Engineer: One arginine on a strand of competence protein CoiA, from Mammaliicoccus, meets both a strand and a helix of our 67-residue minibinder.

The CoiA target sequence is: MLMGLNQHNQLIYAQHAKANEIYRCPDCLSELVIKKGKHTVAHFAHKIDSYCLRNSYKKESLDHISSKHHIYASLNGKVNIDMEYYISEIEQIPDILINKNLVVEFQYSPISFDLLMDRSEGFRVMNMKVIWIGKEIKYQNGILTLSYFEAALINHRERTLITYNPEERLLIRYECLQSIDKHRFIG

The starting binder is: MRRVKFDIDGDEVEVELEGEIYRLDLSESPEADAIYYEILGYNPYNPDAPPGELTPDLLRKFAKKIR

Predicted structure:
């Protein structure tokens, strides 16, 4: 998480967090741990054994945190862009919200198809388009090899998959996808 | 497979189409931002319209083949 509530109920970026202050999750109000270091993007994490609906959908890795920050920084000042904006009507917190109508979601770890579809449906009810971005995946000799959850990120109507490599800062769109089998795709 | 690669810090887009590689130099142009938003499926120049499709013909029009 890149944002938390301070004791005055103000949203504060983790990079601006003060060591002697308590921060809470804007969704579940549980106390957060501040994570800062030489080799990590500053972020908040829930304490062990905390219950938060936010944690039921995905794990947040350093690559996931970095990817949110990279995309936010690249578009900030060009479009209206929010990180981790709480949408009370559906009790959801998108990774990125552009112009209040485009959700960008990074999904780098396994998620059930049912949870992914429920989250997408919530955004659709709010008249928001959702873009799912996977982590960089195996692409060799014109063949894209996907795990089950990576294949679930395909936009099947458009036959596209979007991935991001946070190390190389490369955004990649694969188009005209056609299935060879349950794990392999060509265009 | 059609594959479009965009360096979010750079001004270059690389498109692989049928084994050929095309590179766009988009330095300081509104076309660079348009292609970035097209990869995301979003068109900020017309936000109420569906996003456009990044087509091979459009890319060839602005690209130099580097292969």
């Amino acid at each position: 998480m890149l944002m938390g509530l301070n004791q005055h109920n103000q949203l504060i970026y983790a990079q601006h967090a003060k060591a002697n202050e308590i921060y809470r999750c804007p969704d579940c109000l549980s106390e957060l741990v501040i994570k800062k270091g030489k080799h990590t993007v500053a972020h908040f994490a829930h304490k062990i054994d905390s219950y938060c609906l936010r944690n039921s959908y995905k794990k947040e890795s350093l690559d996931h945190i970095s990817s949110k920050h990279h995309i936010y920084a690249s578009l900030n000042g060009k479009v209206n862009i929010d990180m981790e904006y709480y949408i009370s009507e559906i009790e959801q917190i998108p990774d990125i919200l552009i112009n209040k109508n485009l959700v960008v979601e990074f999904q780098y770890s396994p998620i059930s198809f049912d949870l992914l579809m429920d989250r997408s449906e919530g955004f659709r009810v709010m008249n928001m388009k959702v873009i799912w971005i996977g982590k960089e995946i195996k692409y060799q000799n014109g063949i894209l090899t996907l795990s089950y959850f990576e294949a679930a990120l395909i936009n099947h109507r458009e036959r596209t998959l979007i991935t991001y490599n946070p190390e190389e800062r490369l955004l990649i769109r694969y188009e005209c996808l056609q299935s060879i089998d349950k794990h392999r795709f060509i265009g | 497979m059609r594959r479009v690669k965009f360096d979010i810090d750079g001004d270059e887009v690389e498109v692989e189409l049928e084994g050929e590689i095309y590179r766009l130099d988009l330095s300081e142009s509104p076309e660079a931002d348009a292609i970035y938003y097209e990869i995301l499926g979003y068109n900020p120049y017309n936000p109420d319209a569906p996003p456009g499709e990044l087509t091979p013909d459009l890319l060839r029009k602005f690209a130099k083949k580097i292969r």

How do they fit together?

Analyst: That residue is the target's Arg173. The binder's first strand pairs with it and with target Arg169, Leu171 and Glu175 through backbone hydrogen bonds, while the binder's first helix lies over target Leu75, Val79 and Leu171. Every complex here is modeled, so structures and binding outcomes alike are predictions, not measurements. Each step is compared with the baseline, the best design so far.

Engineer: Take E38Y/I39D, in the helix. Binder Glu38 hydrogen-bonds through its backbone to target Arg173, and binder Ile39 rests against target Leu171. What happens?

Analyst: The pair ranks worse, and the binder cannot be placed reliably. A charge beside a leucine is a plausible cost, but the two changes are not tested separately.

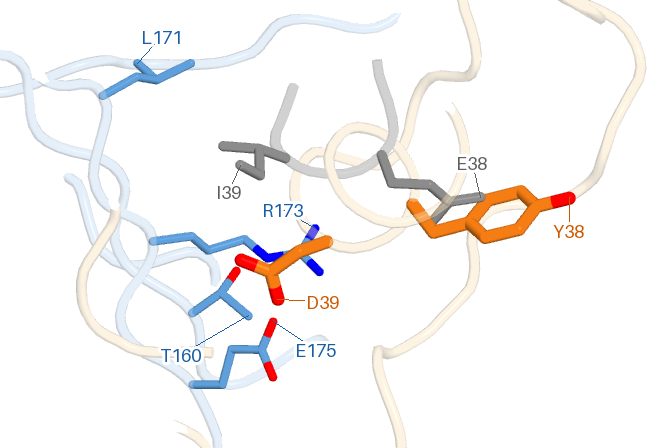
E38Y/I39D is laid onto the earlier pose, with old side chains gray, new ones orange, and target residues including Leu171 and Arg173 blue. Here and below, any dashes link polar atoms that lie close in one sampled model; the text goes by what most predictions agree on, which may be fewer bonds.

Engineer: What about V4N/Y42T/L54V? Binder Val4 pairs with the backbone of target Arg173. In the binder's loops, Tyr42 touches target Ile98 and Leu102 and hydrogen-bonds to Asn99, while Leu54 has no lasting contact.

Analyst: This is expected to reduce affinity, and no dependable pose emerges. Asparagine suits strands less than valine, and threonine lacks tyrosine's reach, so either might contribute.

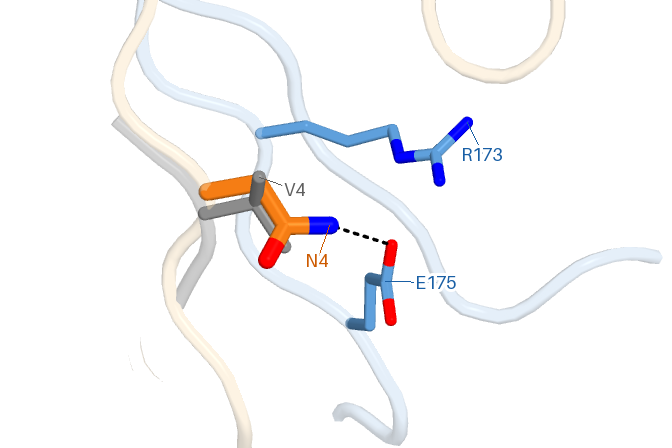
V4N is shown beside target Arg173 and Glu175.

Engineer: And L40S alone? Leu40, in the binder's helix, leans on target Leu171.

Analyst: It ranks worse, with the binding arrangement left uncertain. A small, polar serine probably matches this hydrophobic patch poorly.

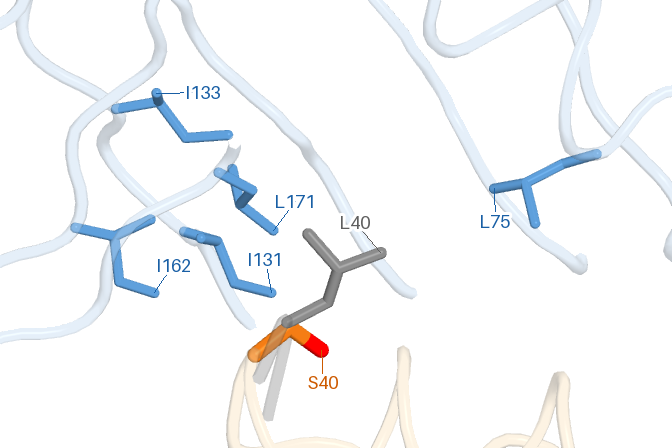
L40S is shown with target Leu75, Ile131, Ile133, Ile162 and Leu171.

Engineer: Then R3I/Y36F/Y37F. Binder Arg3 lies against target Tyr139, Ile172 and Tyr174. In the helix, binder Tyr36 hydrogen-bonds to target Ser74 and touches Leu75 and Leu171, while binder Tyr37 meets target Val79.

Analyst: Together they rank better and become the baseline. Ile3 keeps both target tyrosines. Phe36 loses the hydrogen bond but adds target Ile71, and Phe37 adds target Leu75 and Ile98. Binder Arg2 also comes near the like charge of target Arg173. Less polar side chains likely suit these greasy surfaces, though no single change can take the credit.

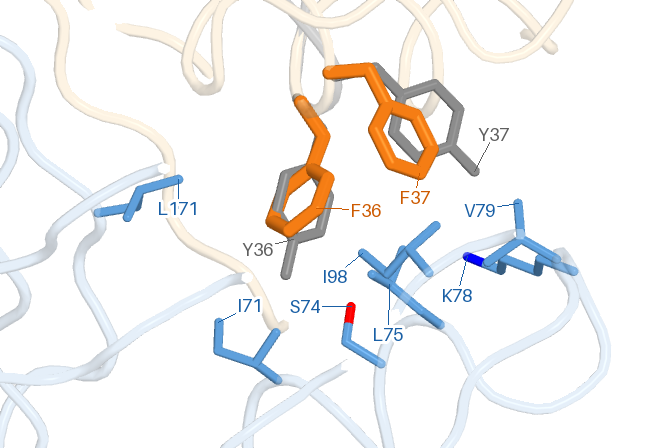
Y36F/Y37F is shown with target Ile71, Ser74, Leu75, Val79, Ile98 and Leu171.

Engineer: How does F37K fare, replacing the ring that now meets target Leu75, Val79 and Ile98?

Analyst: Lysine is expected to reduce affinity. Its contacts cannot be read with confidence, but burying a charge among those nonpolar residues would probably be costly.

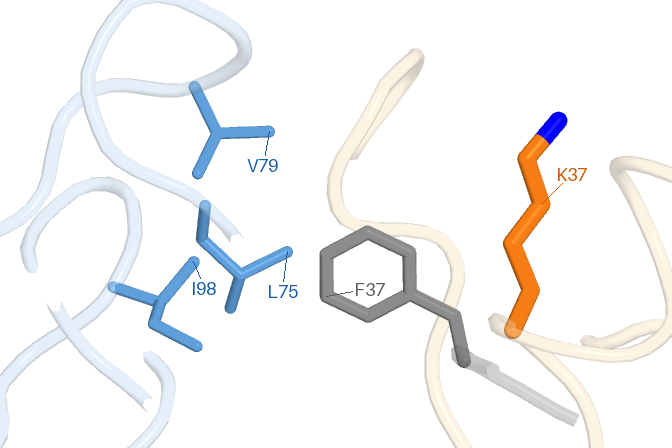
F37K is shown with target Leu75, Val79 and Ile98.

Engineer: On the strand, consider K5H/F6K/I8H. Binder Lys5 touches target Ile172, and binder Phe6 pairs with target Leu171. Binder Ile8 pairs with target Arg169 and also contacts His70, Ile71 and Tyr164.

Analyst: That step ranks worse and yields no trustworthy pose. Side chains alternate along a strand, so positions 6 and 8 share a face. Making both more polar may undermine packing against the target or within the binder.

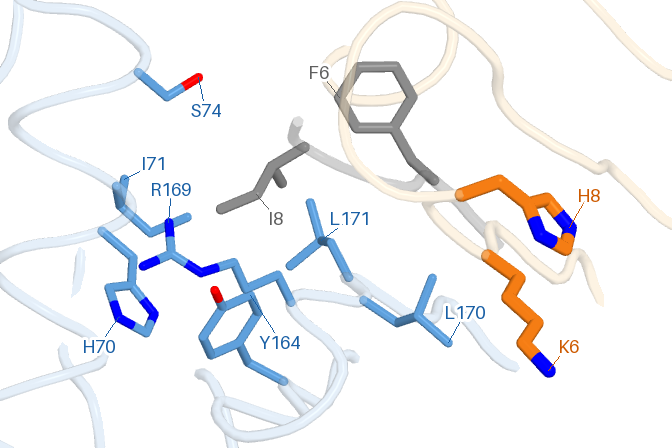
F6K/I8H is laid onto the earlier pose near target His70, Ile71, Tyr164, Arg169 and Leu171.

Engineer: What does D7R do? Asp7, on the binder's strand, only grazes target Arg169 and Leu170.

Analyst: It ranks far better and is carried forward. Arg7 hydrogen-bonds to the backbone of target Glu168. Elsewhere, binder Gly10 and Leu26 reach target Ser74, and binder Asp11 forms a salt bridge with target Lys78, although binder Ile8 loses some packing. The longer side chain may anchor this end of the strand and help nearby loops settle.

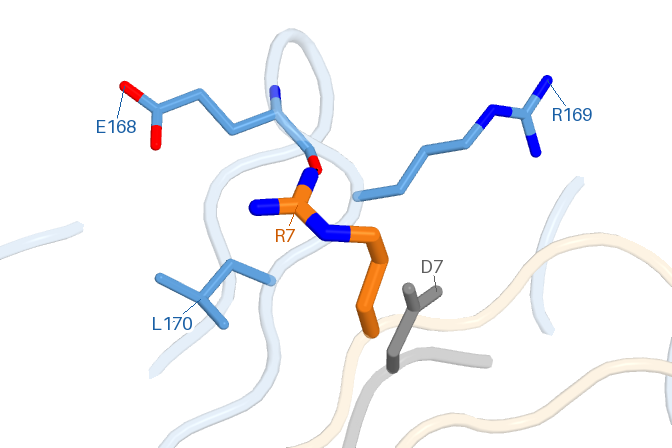
D7R is shown with target Glu168, Arg169 and Leu170.

Engineer: And K5R, where the binder's lysine lies against target Ile172?

Analyst: The ranking is essentially unchanged, so the baseline keeps Lys5. Arginine touches the same isoleucine, suggesting that either long, positive side chain serves.

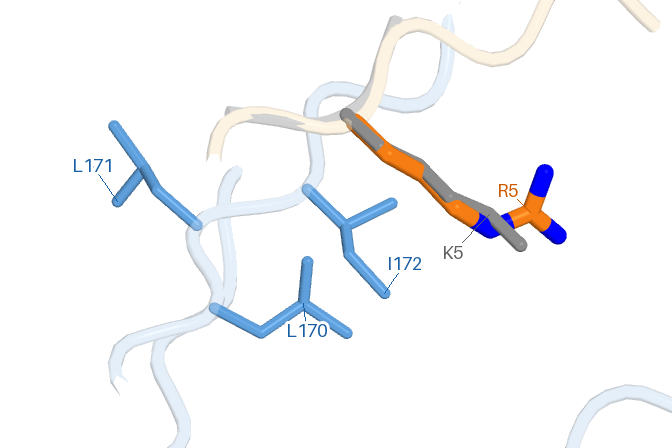
K5R is shown with target Leu170, Leu171 and Ile172.

Engineer: Next is V4I/D33I. Binder Val4 pairs with target Arg173, and Asp33, in the binder's helix, sits against target Lys78.

Analyst: This pair is expected to enhance affinity greatly, and both changes enter the baseline. Each position keeps its contact. Binder Tyr42 now touches target Lys129, while the loop loses hydrogen bonds to target Lys129 and Asn101. Those contacts do not explain so large a gain. Isoleucine at 33 may suit the hydrocarbon stem of target Lys78, but its share is not isolated.

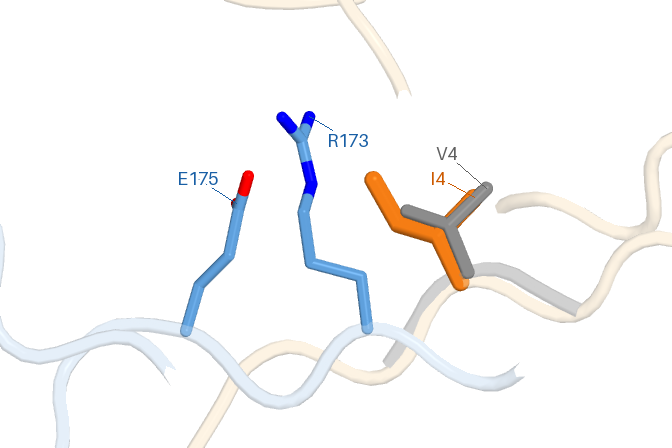
V4I is shown beside target Arg173 and Glu175.

Engineer: What about I4L? Binder Ile4 meets target Arg173 only through the backbone.

Analyst: Leucine ranks better and joins the baseline. It keeps the pairing and also presses against Arg173, perhaps because branching farther from the backbone fits the arginine's stem. Binder Phe36 gains contact with target Ser74, and binder Pro47 with target Lys129.

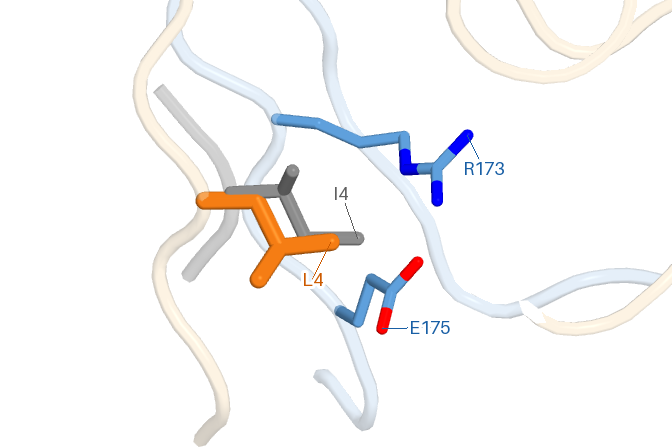
I4L is shown beside target Arg173 and Glu175.

Engineer: Then I33W, at the binder isoleucine that rests on target Lys78?

Analyst: It ranks far worse. Tryptophan still touches Lys78, and binder Leu4 adds target Glu175, so the contacts offer no clear explanation. The ring may be too bulky to sit comfortably here.

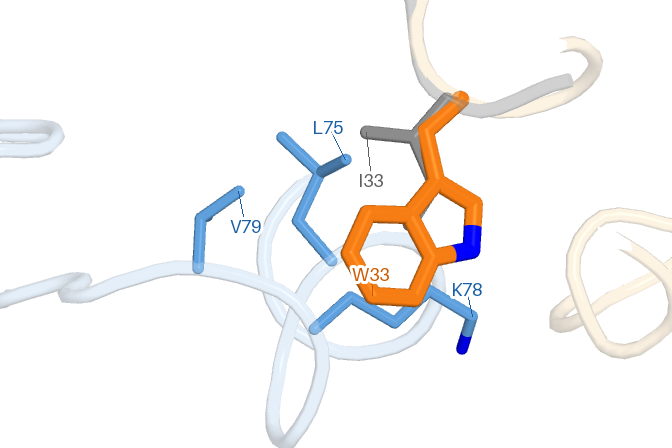
I33W is shown with target Leu75, Lys78 and Val79.

Engineer: Consider I8V/I33D/F37Y. Binder Ile8 pairs with target Arg169 and touches Leu171. Binder Ile33 meets target Lys78, and binder Phe37 covers target Leu75, Val79, Ile98 and Leu102.

Analyst: The combination is expected to reduce affinity sharply. Val8 keeps its pairing but loses target Leu171, and Asp33 hardly reaches the target. Tyr37 leaves target Leu75 and Val79 and hydrogen-bonds to Asn99. Binder Arg7 regains its bond to target Glu168, but the polar gains apparently cannot repay the lost hydrophobic packing. The blame cannot be assigned to one change.

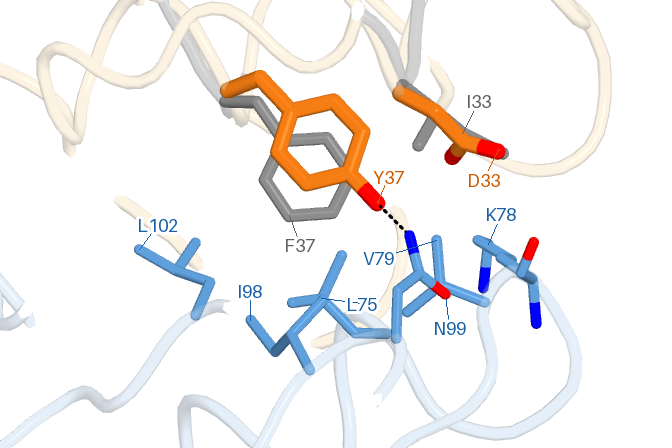
I33D/F37Y is shown with target Leu75, Lys78, Val79, Ile98, Asn99 and Leu102.

Engineer: How about R7D/L26F? In this baseline, binder Arg7 lies along target Arg169, and Leu26, in a binder loop, touches target Ser74 and Lys78.

Analyst: This one ranks far worse. Phe26 adds target Leu75, but Asp7 makes no stable contact, and binder Asp9 loses its salt bridge to target Arg169. That fits the earlier preference for arginine at 7, though the larger ring may also cost something.

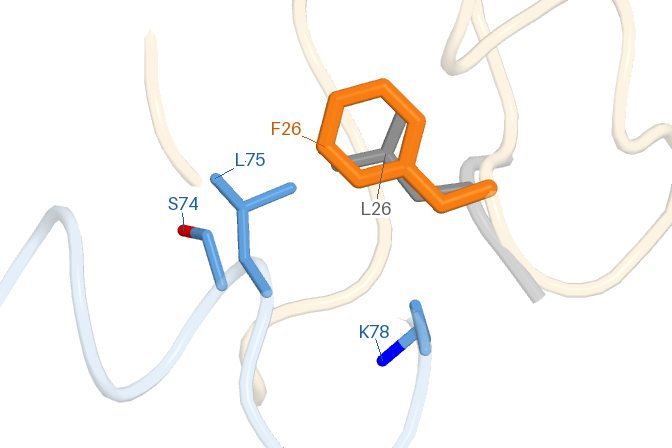
L26F is shown with target Ser74, Leu75 and Lys78.

Engineer: And L40P? Binder Leu40 now only brushes target Ile131, Ile133, Ile162, Leu171 and Arg173.

Analyst: Proline ranks worse. The pose shifts, leaving it in faint contact with target Asn99. Binder Met1 loses its backbone bond to target Gly187, and binder Arg7 and Ile8 lose packing on target Arg169 and Leu171, despite new contacts elsewhere. Proline lacks the amide hydrogen that a helix uses, so it probably distorts this segment.

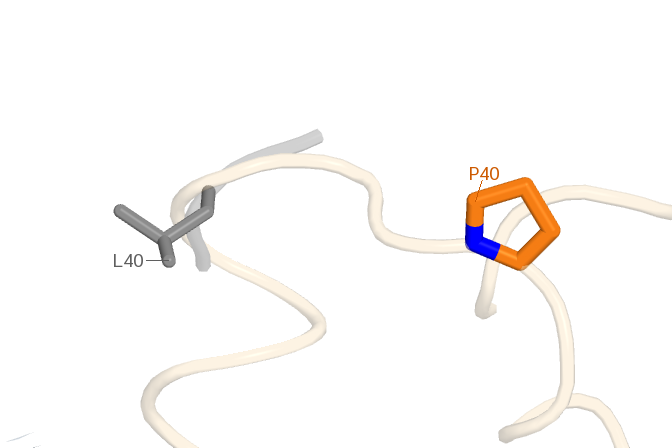
L40P is shown with the old binder laid onto the new pose.

Engineer: What happens with Y42L? The binder's loop tyrosine now touches target Leu102 and Lys129.

Analyst: The change is expected to reduce affinity. Leucine keeps target Leu102 and trades Lys129 for Ile131, while binder Arg7, Phe37 and Pro47 each lose packing. The broad ring may support the loop and its neighbors better.

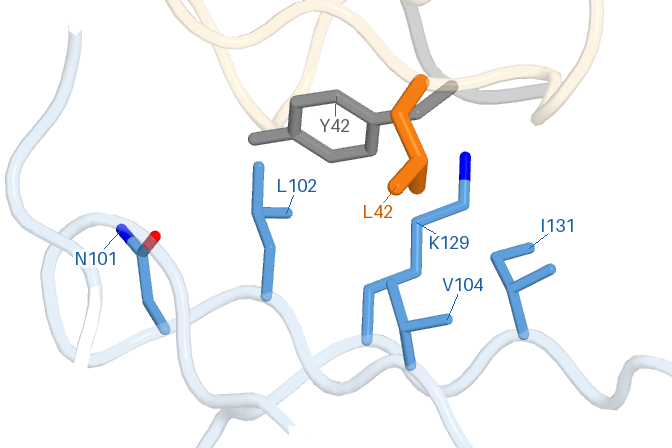
Y42L is shown with target Leu102, Lys129 and Ile131.

Engineer: Which design is best overall?

Analyst: The one carrying R3I/V4L/D7R/D33I/Y36F/Y37F. It ranks far better than the start, and its interface is predicted with confidence.

Its sequence is: MRILKFRIDGDEVEVELEGEIYRLDLSESPEAIAIFFEILGYNPYNPDAPPGELTPDLLRKFAKKIR

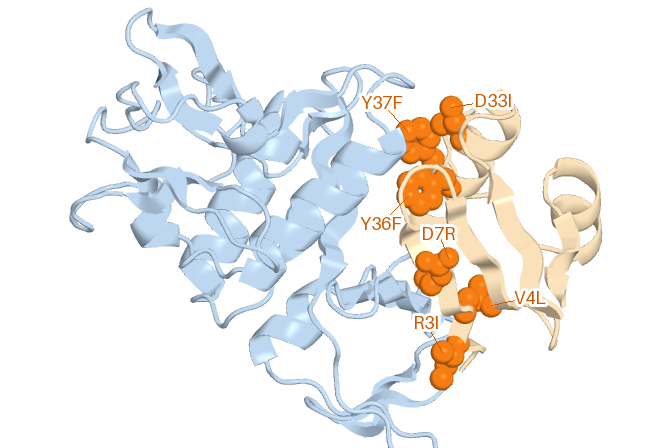
The final complex shows the target in pale blue and the binder in pale orange, with side chains that differ from the start as orange spheres.

Engineer: So what does this target want from a binder?

Analyst: The predictions favor a strand whose positions 2, 4, 6 and 8 pair with the backbones of target Glu175, Arg173, Leu171 and Arg169. Along it, they favor leucine at 4 against target Arg173, hydrophobic residues at 6 and 8 against target Leu171, and arginine at 7 near target Glu168 and Arg169. In the best design, binder Met1 and Ile3 cover target Tyr139 and Tyr174, and position 5 seems to accept lysine or arginine.

On the helix, the favored set is isoleucine at 33 against target Lys78 and phenylalanines at 36 and 37 over the patch around target Leu75, with Ile39 and Leu40 retained and Tyr42 in the following loop. Salt bridges surround this core, from binder Arg2, Asp9, Asp11 and Asp48 to target Glu175, Arg169, Lys78 and Lys129, though no step tests them directly.

The predictions disfavor aspartate at 7, tryptophan at 33, lysine at 37, serine or proline at 40, and leucine at 42. Polar replacements at 4, 6, 8, 33 and 39 also look unfavorable, but that evidence comes only from combined changes.